# Nanobody mutations against a bacterial nucleotidyltransferase

The starting design is a 125-residue nanobody (VHH) that sits along a strand of a bacterial nucleotidyltransferase, whose sequence here may be just one domain. Every structure and binding effect described is computed, and none has been measured.

Target sequence: MTQGLRRLGAPRPVAVCAGPGGVPATISRARVEAVREEWVVEDRWWTGEPVRRRYFELVLADGRDVVVFRELEERRWYEQRG

Starting design: DVQLVESGGGLVNPGGSLRLSCAASGRTSSIRWMGWFRQAPGKEREFVVAINRRGFTDDAVSLEGRFTISRDNAKNTVYLQINSLRPEDTAVYYCASINDRRRPVLTDESWYDYWGQGTLVTVSS

A model of the two together, with the target as the first chain:
């Protein structure tokens, strides 16, 4: 995955199993314990390069806090580093 | 209630940089997101970048990483660092916050509860 993103770290692909409503249940086999926040970014939808992402800030059962998002134009999930 | 006051706007040459500040006062502990919007003459106000309480940020992809938000929790202040300024960056820049709303659309101004009065950035042509 080629980096063209900010210095704090580029998003990277991550395996997510989603449950009801598209809410993540596992992240790379780690169970999701809680959802701290959920938000949406919708931008440039009127162009040929739309950005539509659904973000989740999660607490994993192994103690990690992570942010993941799904590109709504794709089926892929990414972990936001930051 | 929350009060937001922007500062740092001014006239700059193309290629230059500016740092805008947004000082928050009042019930600052209830702020979930702080963000920046801008409105160029004759255009709709548009999302620039936002930051949450834990420091996660999200920015408009079209700005190519030229805009960086940071925060100083001790001063209840967020900053917008604007680099490689271009004439099309000329706009009034507004600070805004989301306090009580859950599952917001960060890029949609109608989701922001409080707004500053704005600070003008002019990039000479």
């Amino acid at each position: 995955m080629t980096q063209g993103l900010r210095r704090l770290g580029a998003p990277r692909p991550v395996a997510v199993c989603a449950g009801p409503g598209g809410v993540p249940a596992t992240i790379s086999r780690a169970r999701v314990e809680a959802v701290r926040e959920e938000w949406v970014v919708e931008d440039r939808w009127w162009t040929g390069e739309p950005v539509r992402r659904r973000y989740f800030e999660l607490v994993l059962a192994d103690g990690r806090d992570v942010v993941v998002f799904r590109e709504l134009e794709e089926r892929r999930w990414y972990e936001q580093r930051g | 209630d929350v009060q937001l006051v922007e500062s740092g706007g001014g006239l700059v040459n193309p290629g230059g940089s500016l740092r805008l500040s947004c000082a928050a006062s009042g019930r600052t502990s209830s702020i979930r997101w702080m963000g920046w919007f801008r409105q160029a003459p004759g255009k709709e106000r548009e999302f620039v970048v936002a930051i949450n309480r834990r420091g996660f940020t999200d920015d408009a992809v079209s700005l190519e990483g030229r805009f960086t938000i940071s925060r100083d929790n001790a001063k209840n202040t967020v900053y917008l660092q604007i680099n490689s300024l271009r004439p099309e960056d000329t706009a009034v820049y507004y600070c805004a916050s989301i306090n009580d709303r859950r599952r917001p659309v960060l890029t949609d101004e109608s989701w922001y509860d409080y707004w500053g009065q704005g600070t003008l950035v002019t990039v000479s042509s």

Numbering is sequential along each chain and follows no antibody scheme. In CDR3, Pro104 and Leu106 form backbone hydrogen bonds with target Val40 and pack on target Trp39, as does Trp33 of CDR1. Nanobody Val105 rests on target Val40, and Thr107 on target Val41 and Glu42. The nanobody's arginines meet the target's glutamates: Arg32 pairs with Glu37, Arg54 with Glu37 and Glu57, and Arg103 with Glu38. In CDR2, Asn52 hydrogen-bonds to target Glu37 and Glu57, Phe56 lies on target Val67, and Asp58 contacts target Val41 and Tyr55.

Each candidate mutates the working design, meaning the best nanobody so far, and is compared with it.

## Arg103→Pro

With Arg103→Pro in CDR3, predicted binding is essentially unchanged. Arginine both packs on target Glu38 and forms a salt bridge with it, whereas proline keeps only the packing. That salt bridge appears dispensable, but with no gain the working design retains arginine.

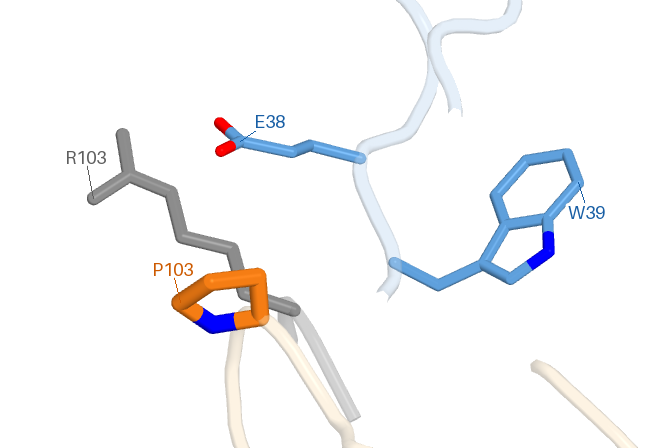
Arg103→Pro beside target Glu38 and Trp39, with the old side chain in gray, the new one in orange and target residues in blue. Here and below, any dashes link polar atoms that lie close in one sampled model; a bond that most other predictions lack is treated as absent in the text.

## Asp59→Ser

Asp59→Ser in CDR2 comes out level in the prediction. The aspartate only grazes target Arg6, and serine makes no lasting contact, so there seems to be little at stake here. The mutation is not adopted.

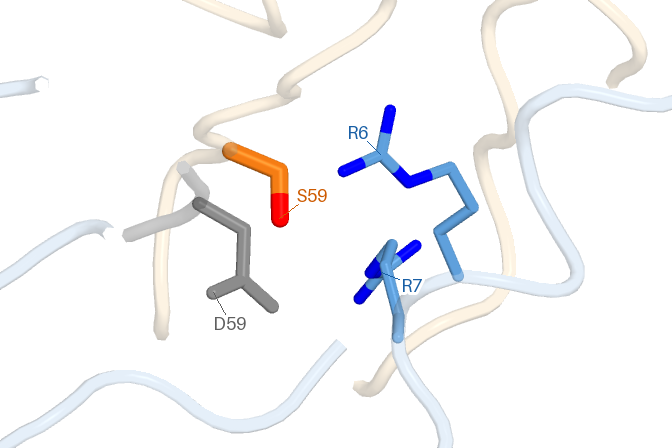
Asp59→Ser near target Arg6 and Arg7.

## Leu106→Phe

The Leu106→Phe candidate is a much poorer predicted binder and is dropped. Leucine lies against target Trp39 while its backbone bonds to target Val40. With phenylalanine, the complex cannot be modelled with confidence. The ring preserves hydrophobic character, but may be too large or rigid to fit with the two backbones so close.

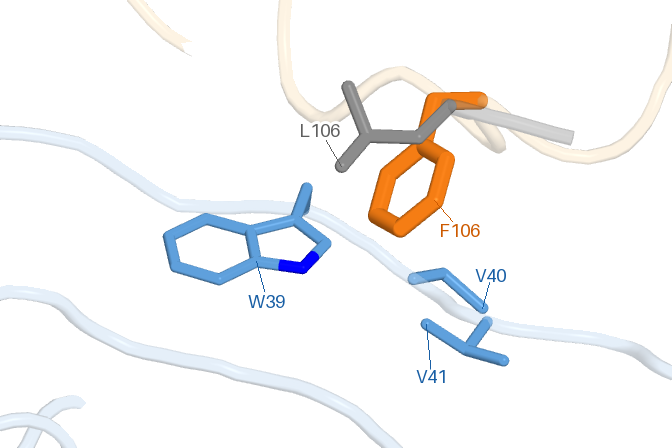
Leu106→Phe with target Trp39, Val40 and Val41.

## Arg32→Tyr

Predicted binding is far weaker with Arg32→Tyr in CDR1. Neutral tyrosine cannot reproduce the salt bridge to target Glu37, and the candidate has no reliable placement on the target. This suggests that the charge pair helps anchor the nanobody, and Arg32 stays.

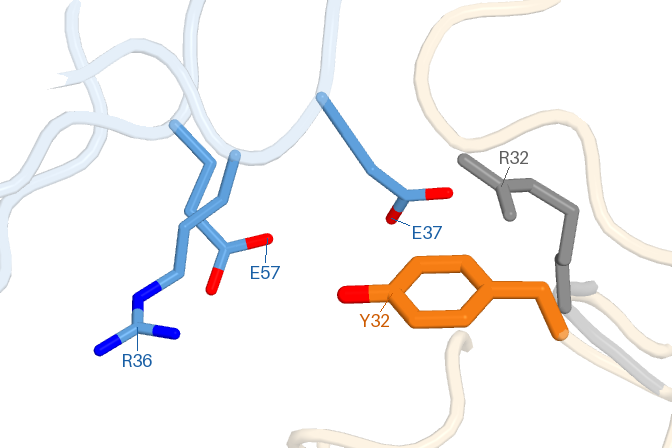
Arg32→Tyr, overlaid on the working design's pose, near target Arg36, Glu37 and Glu57.

## Leu106→Arg

Leu106→Arg comes out behind in the prediction. A long, charged side chain replaces the leucine on target Trp39, and the pose again becomes uncertain. Taken with the phenylalanine result, this points to a site suited to a moderately sized aliphatic residue. Leucine is retained.

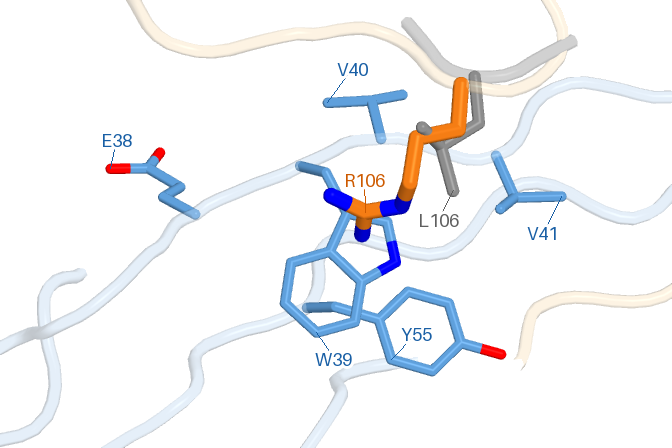
Leu106→Arg, overlaid on the working design's pose, with target Glu38, Trp39, Val40, Val41 and Tyr55.

## Thr57→Val

Thr57→Val in CDR2 makes no appreciable difference to predicted binding. Threonine just brushes target Arg6. Valine, similar in shape but nonpolar, packs on target Leu8, and nanobody Asp58 picks up a hydrogen bond to target Trp39. These new contacts bring no net advantage, so the working design is unchanged.

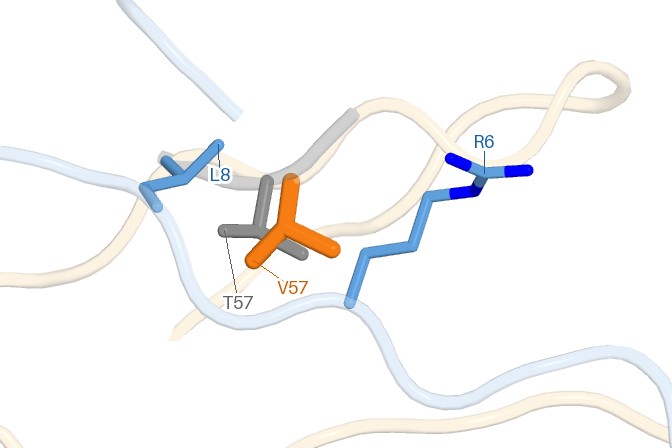
Thr57→Val beside target Arg6 and Leu8.

## Val105→Phe

Val105→Phe makes the nanobody a poorer predicted binder. Valine packs on target Val40, between the two CDR3 residues that bond to the target's backbone, while phenylalanine yields no dependable pose. Valine is compact and favors an extended chain, so the larger ring may disturb this pairing. The mutation is discarded.

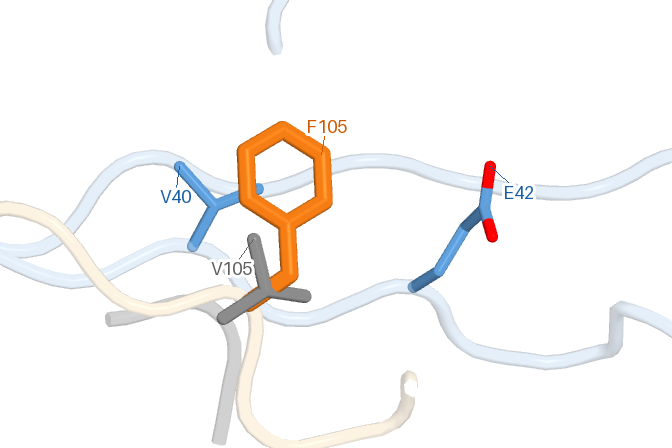
Val105→Phe with target Val40 and Glu42.

## Arg54→Ser + Pro104→Val

The Arg54→Ser + Pro104→Val candidate falls far behind in the prediction. In CDR2, serine cannot replace the salt bridges to target Glu37 and Glu57. In CDR3, valine removes the rigid ring that rests on target Trp39. No convincing pose emerges, and either mutation or both could be responsible. Neither is kept.

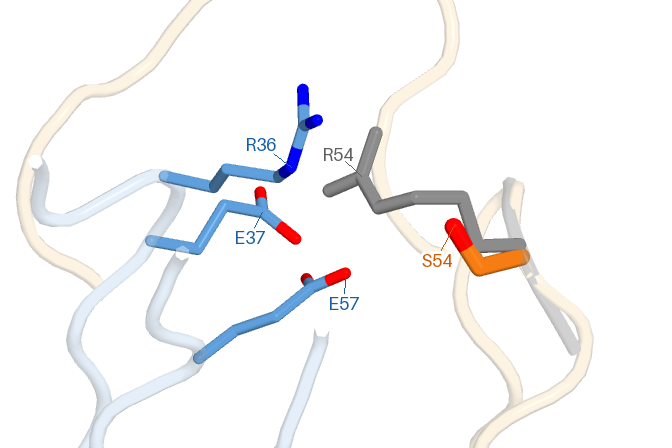
Arg54→Ser, overlaid on the working design's pose, near target Arg36, Glu37 and Glu57.

## Thr107→Ser

For Thr107→Ser in CDR3, predicted binding is weaker. Threonine packs on target Val41 and Glu42 and hydrogen-bonds to the latter's backbone. Serine keeps the hydroxyl but lacks the methyl, and its complex is too uncertain to interpret. Reduced packing is a plausible cause, and serine is set aside.

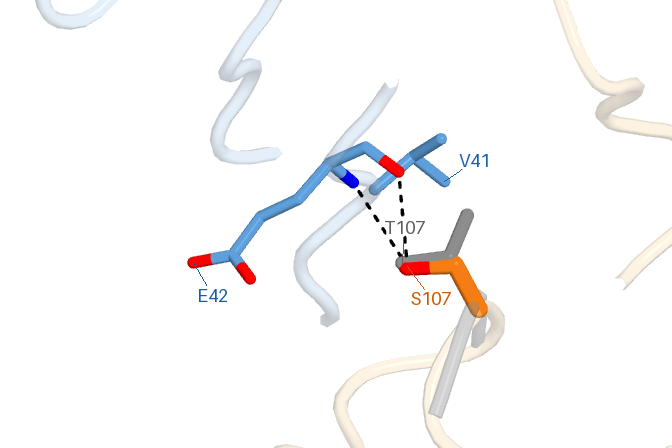
Thr107→Ser beside target Val41 and Glu42.

## Arg54→Lys

Arg54→Lys gives a poorer predicted binder. Arginine packs on target Arg36 and Glu57 and forms salt bridges with target Glu37 and Glu57. Lysine pairs with target Asp65 instead, losing those contacts while remaining near the like charge of target Arg36. Positive charge alone seems insufficient, perhaps because spanning the glutamates takes arginine's broad guanidinium group. Arginine remains.

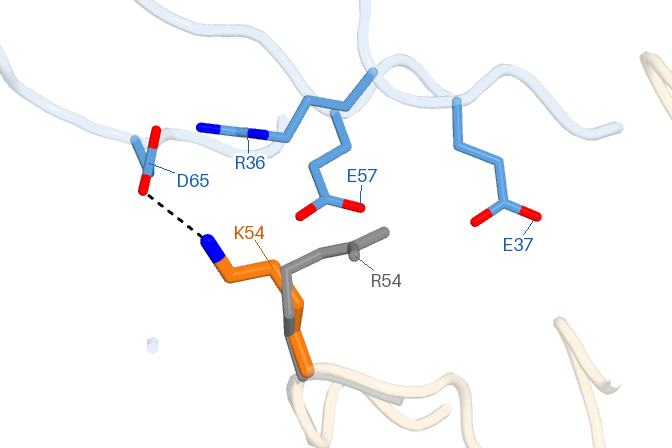
Nanobody Arg54→Lys among target Arg36, Glu37, Glu57 and Asp65.

## Thr107→Arg

With Thr107→Arg, predicted binding is far stronger. Arginine gives up threonine's contacts with target Glu42, but still packs on target Val41 and reaches target Asp43 for a salt bridge. The pose shifts, and nanobody Arg103 now also packs on target Val40. A long, positive side chain probably suits this acidic end of the strand, though the shift may contribute too. This candidate becomes the working design.

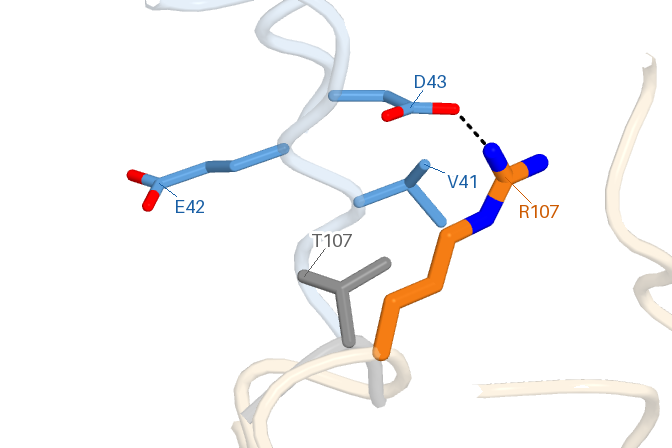
Thr107→Arg with target Val41, Glu42 and Asp43.

## Trp33→Tyr + Val105→Thr

Trp33→Tyr + Val105→Thr comes out well behind in the prediction. Tyrosine still packs on target Trp39 and adds a hydrogen bond to target Glu37. Threonine keeps the contacts valine now makes with target Val40 and Glu42, and nanobody Asp58 gains packing on target Val41. These contacts do not explain the large loss. Both mutations reduce nonpolar surface, which may matter, but their effects cannot be separated. Both are dropped.

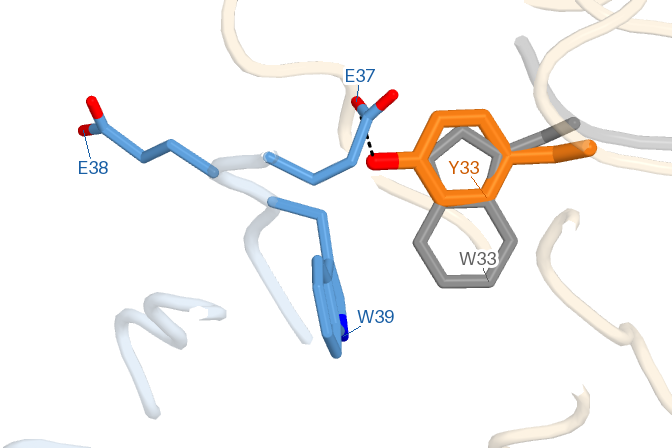
Trp33→Tyr beside target Glu37, Glu38 and Trp39.

## Asn52→Gln + Phe56→Tyr

Combining Asn52→Gln + Phe56→Tyr in CDR2 produces a much poorer predicted binder. Glutamine preserves the hydrogen bond to target Glu57. Phenylalanine, in the shifted pose, packs on target Trp39, Val67 and Gln80, whereas tyrosine lies on target Val67 and Glu57. Nanobody Arg103 also leaves target Val40. Both replacements are larger and might crowd the loop, but neither can be singled out, and neither is carried forward.

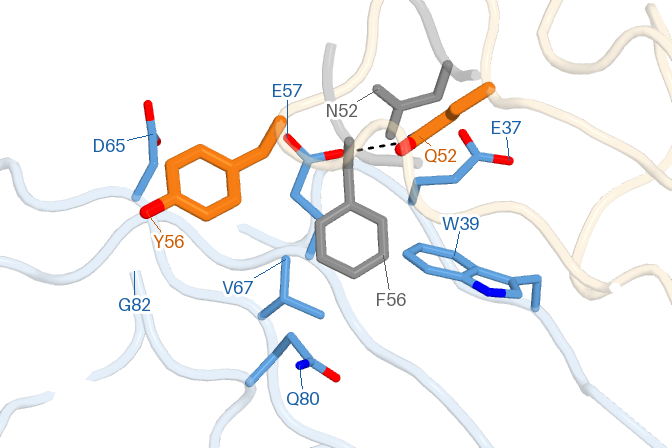
Asn52→Gln + Phe56→Tyr among target Glu37, Trp39, Glu57, Val67 and Gln80.

## Arg107→Asn

Predicted binding is much weaker after Arg107→Asn. The shorter, neutral side chain packs on target Glu42 and hydrogen-bonds to its backbone, much as threonine did. It loses the packing on target Val41 and the salt bridge to target Asp43. This supports the idea that reach and positive charge matter here, and the working design keeps Arg107.

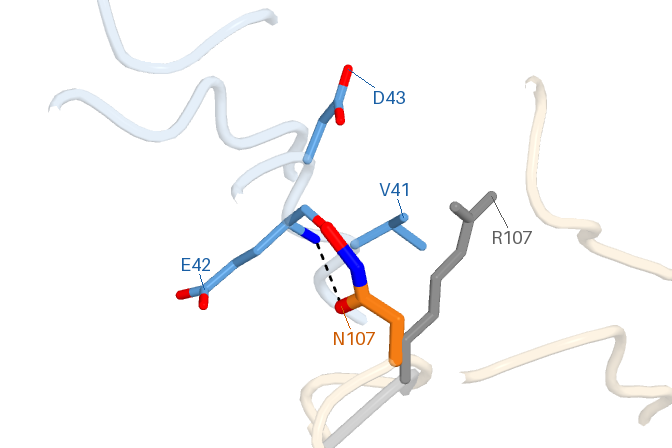
Arg107→Asn with target Val41, Glu42 and Asp43.

## Arg103→Tyr + Leu106→Gln

The Arg103→Tyr + Leu106→Gln candidate is a far poorer predicted binder and is not taken further. Tyrosine removes the salt bridge to target Glu38, glutamine puts a polar group where leucine met target Trp39, and no trustworthy pose results. Earlier single mutations make position 106 the likelier cause, although tyrosine at 103 is untested on its own.

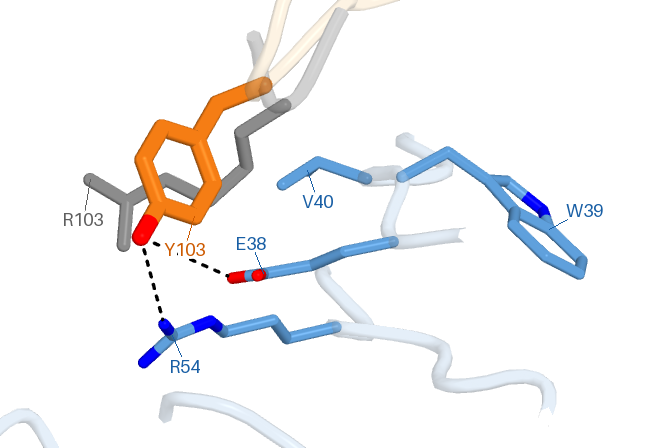
Arg103→Tyr near target Glu38, Trp39, Val40 and the target's own Arg54.

## Phe56→Arg

Phe56→Arg comes out ahead in the prediction. Arginine gives up the ring's contacts with target Trp39 and Gln80, but stays on target Val67 and adds packing and a salt bridge with target Glu57. Its aliphatic stem and charged tip plausibly suit a spot where nonpolar and acidic surfaces meet. Arg56 joins Arg107 in the working design.

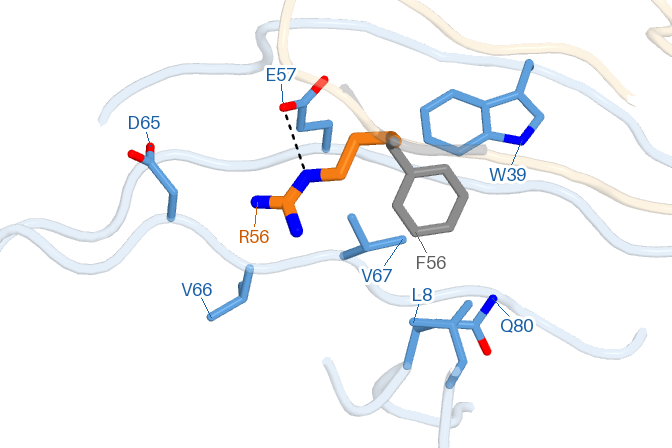
Phe56→Arg with target Trp39, Glu57, Val67 and Gln80.

## Asp58→Gly

Asp58→Gly in CDR2 weakens predicted binding. Both aspartate and glycine make only glancing contact with target Val41, so the differences lie elsewhere. Nanobody Arg107 moves from target Val41 and Asp43 to a salt bridge with target Glu42, Arg103 loses target Val40, and framework Val61 gains a backbone hydrogen bond to target Asp43. The contacts give no clear cause, though glycine may loosen the loop. It is not adopted.

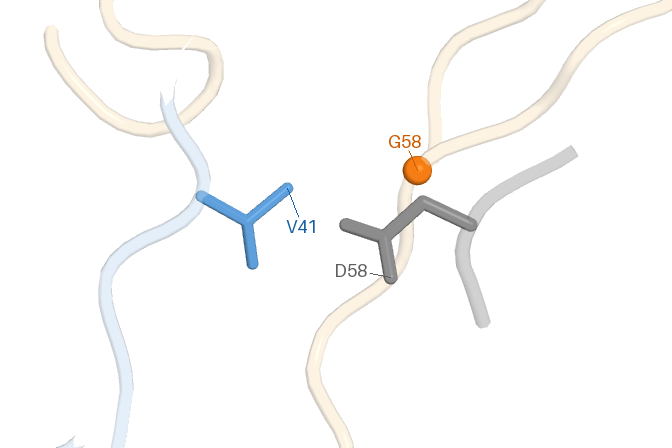
Asp58→Gly beside target Val41.

## Thr57→Gly + Asp58→Ala

With Thr57→Gly + Asp58→Ala, the nanobody is a better predicted binder. Alanine packs on target Val41, which aspartate only skimmed, and glycine lightly touches target Leu5, where threonine had no steady contact. The target's N-terminal loop becomes involved: nanobody Ile51 packs on its Gly4 and Leu5, and nanobody Arg54 gains a backbone hydrogen bond with its Gln3. Meanwhile, nanobody Arg56 loses target Glu57 and Arg103 loses target Val40.

Alanine's methyl may suit the valine while glycine makes room for the target's loop, but the gain can only be assigned to the pair. Both enter the working design.

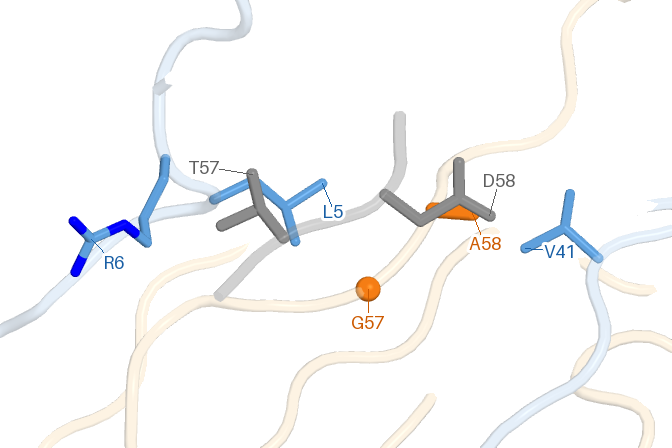
Thr57→Gly + Asp58→Ala near target Leu5, Arg6 and Val41.

## Asn52→Ser

Asn52→Ser leaves predicted binding about where it was. Serine loses the hydrogen bond to target Glu57 and only brushes target Gln3 and Glu37. Neighboring arginines may compensate: nanobody Arg56 regains its packing and salt bridge with target Glu57, while nanobody Arg54 trades packing on that glutamate for a hydrogen bond to the backbone of target Arg36. The working design keeps Asn52.

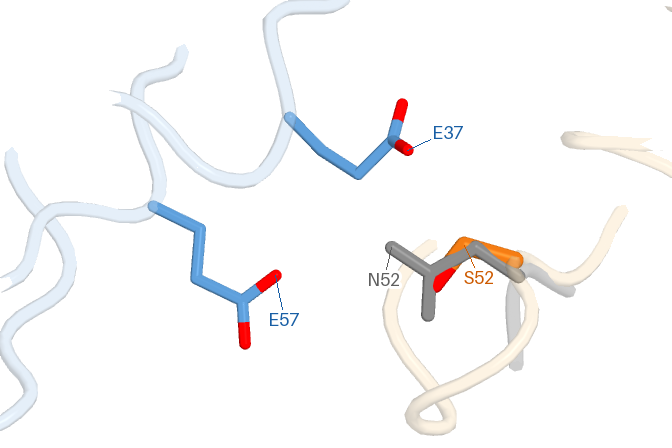
Asn52→Ser beside target Glu37 and Glu57.

## The resulting design

The best design overall carries Phe56→Arg + Thr57→Gly + Asp58→Ala + Thr107→Arg. It is a far better predicted binder than the starting design, and its interface is modelled with confidence.

Final design: DVQLVESGGGLVNPGGSLRLSCAASGRTSSIRWMGWFRQAPGKEREFVVAINRRGRGADAVSLEGRFTISRDNAKNTVYLQINSLRPEDTAVYYCASINDRRRPVLRDESWYDYWGQGTLVTVSS

CDR3 still pairs with target Val40, but the introduced arginines have changed partners. Arg107 forms its salt bridge with target Glu42 and packs on target Trp45. Arg56 packs on target Trp39, Val67 and the like-charged Arg6, and hydrogen-bonds to the backbone of target Gly82. The framework also takes part, with Ile69, Arg71 and Asp72 along the target's N-terminal loop, Val61 on target Asp43 and Ser62 on target Trp46.

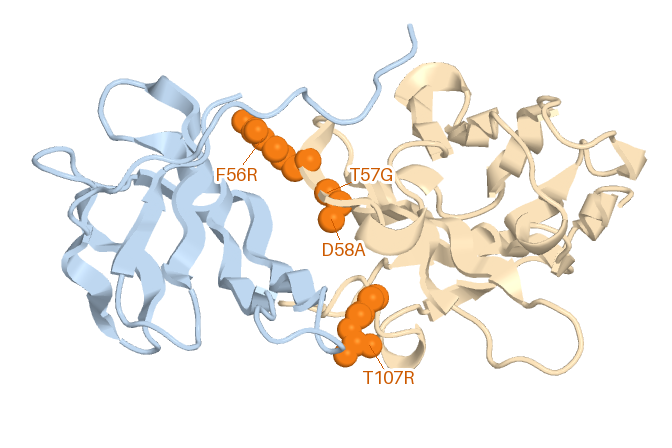
The final complex, with the target in pale blue, the nanobody in pale orange and side chains that differ from the start as orange spheres.

## What this target wants from a binder

The predictions favor a binder that pairs its backbone with target Val40 and covers target Trp39 with well-fitted nonpolar side chains. Here that means Pro104, Val105 and Leu106, supported by Trp33. Leu106 accepts none of the replacements tried, while the evidence for Pro104 and Trp33 comes only from contacts and paired mutations.

Around this core, the predictions favor arginine facing the target's acidic residues: nanobody positions 32 and 54 toward target Glu37 and Glu57, and position 107 toward target Glu42 and Asp43. Arginine is also preferred to phenylalanine at nanobody position 56, over target Val67. Glycine at 57 with alanine at 58 is favored as a pair, alongside closer contact with target Val41 and the N-terminal loop. Nanobody positions 52, 59 and 103 each tolerate a smaller residue without predicted gain.

The nanobody changes to avoid, by these predictions, are phenylalanine at 105 or 106, arginine at 106, tyrosine at 32, lysine at 54, short neutral residues at 107, and glycine alone at 58.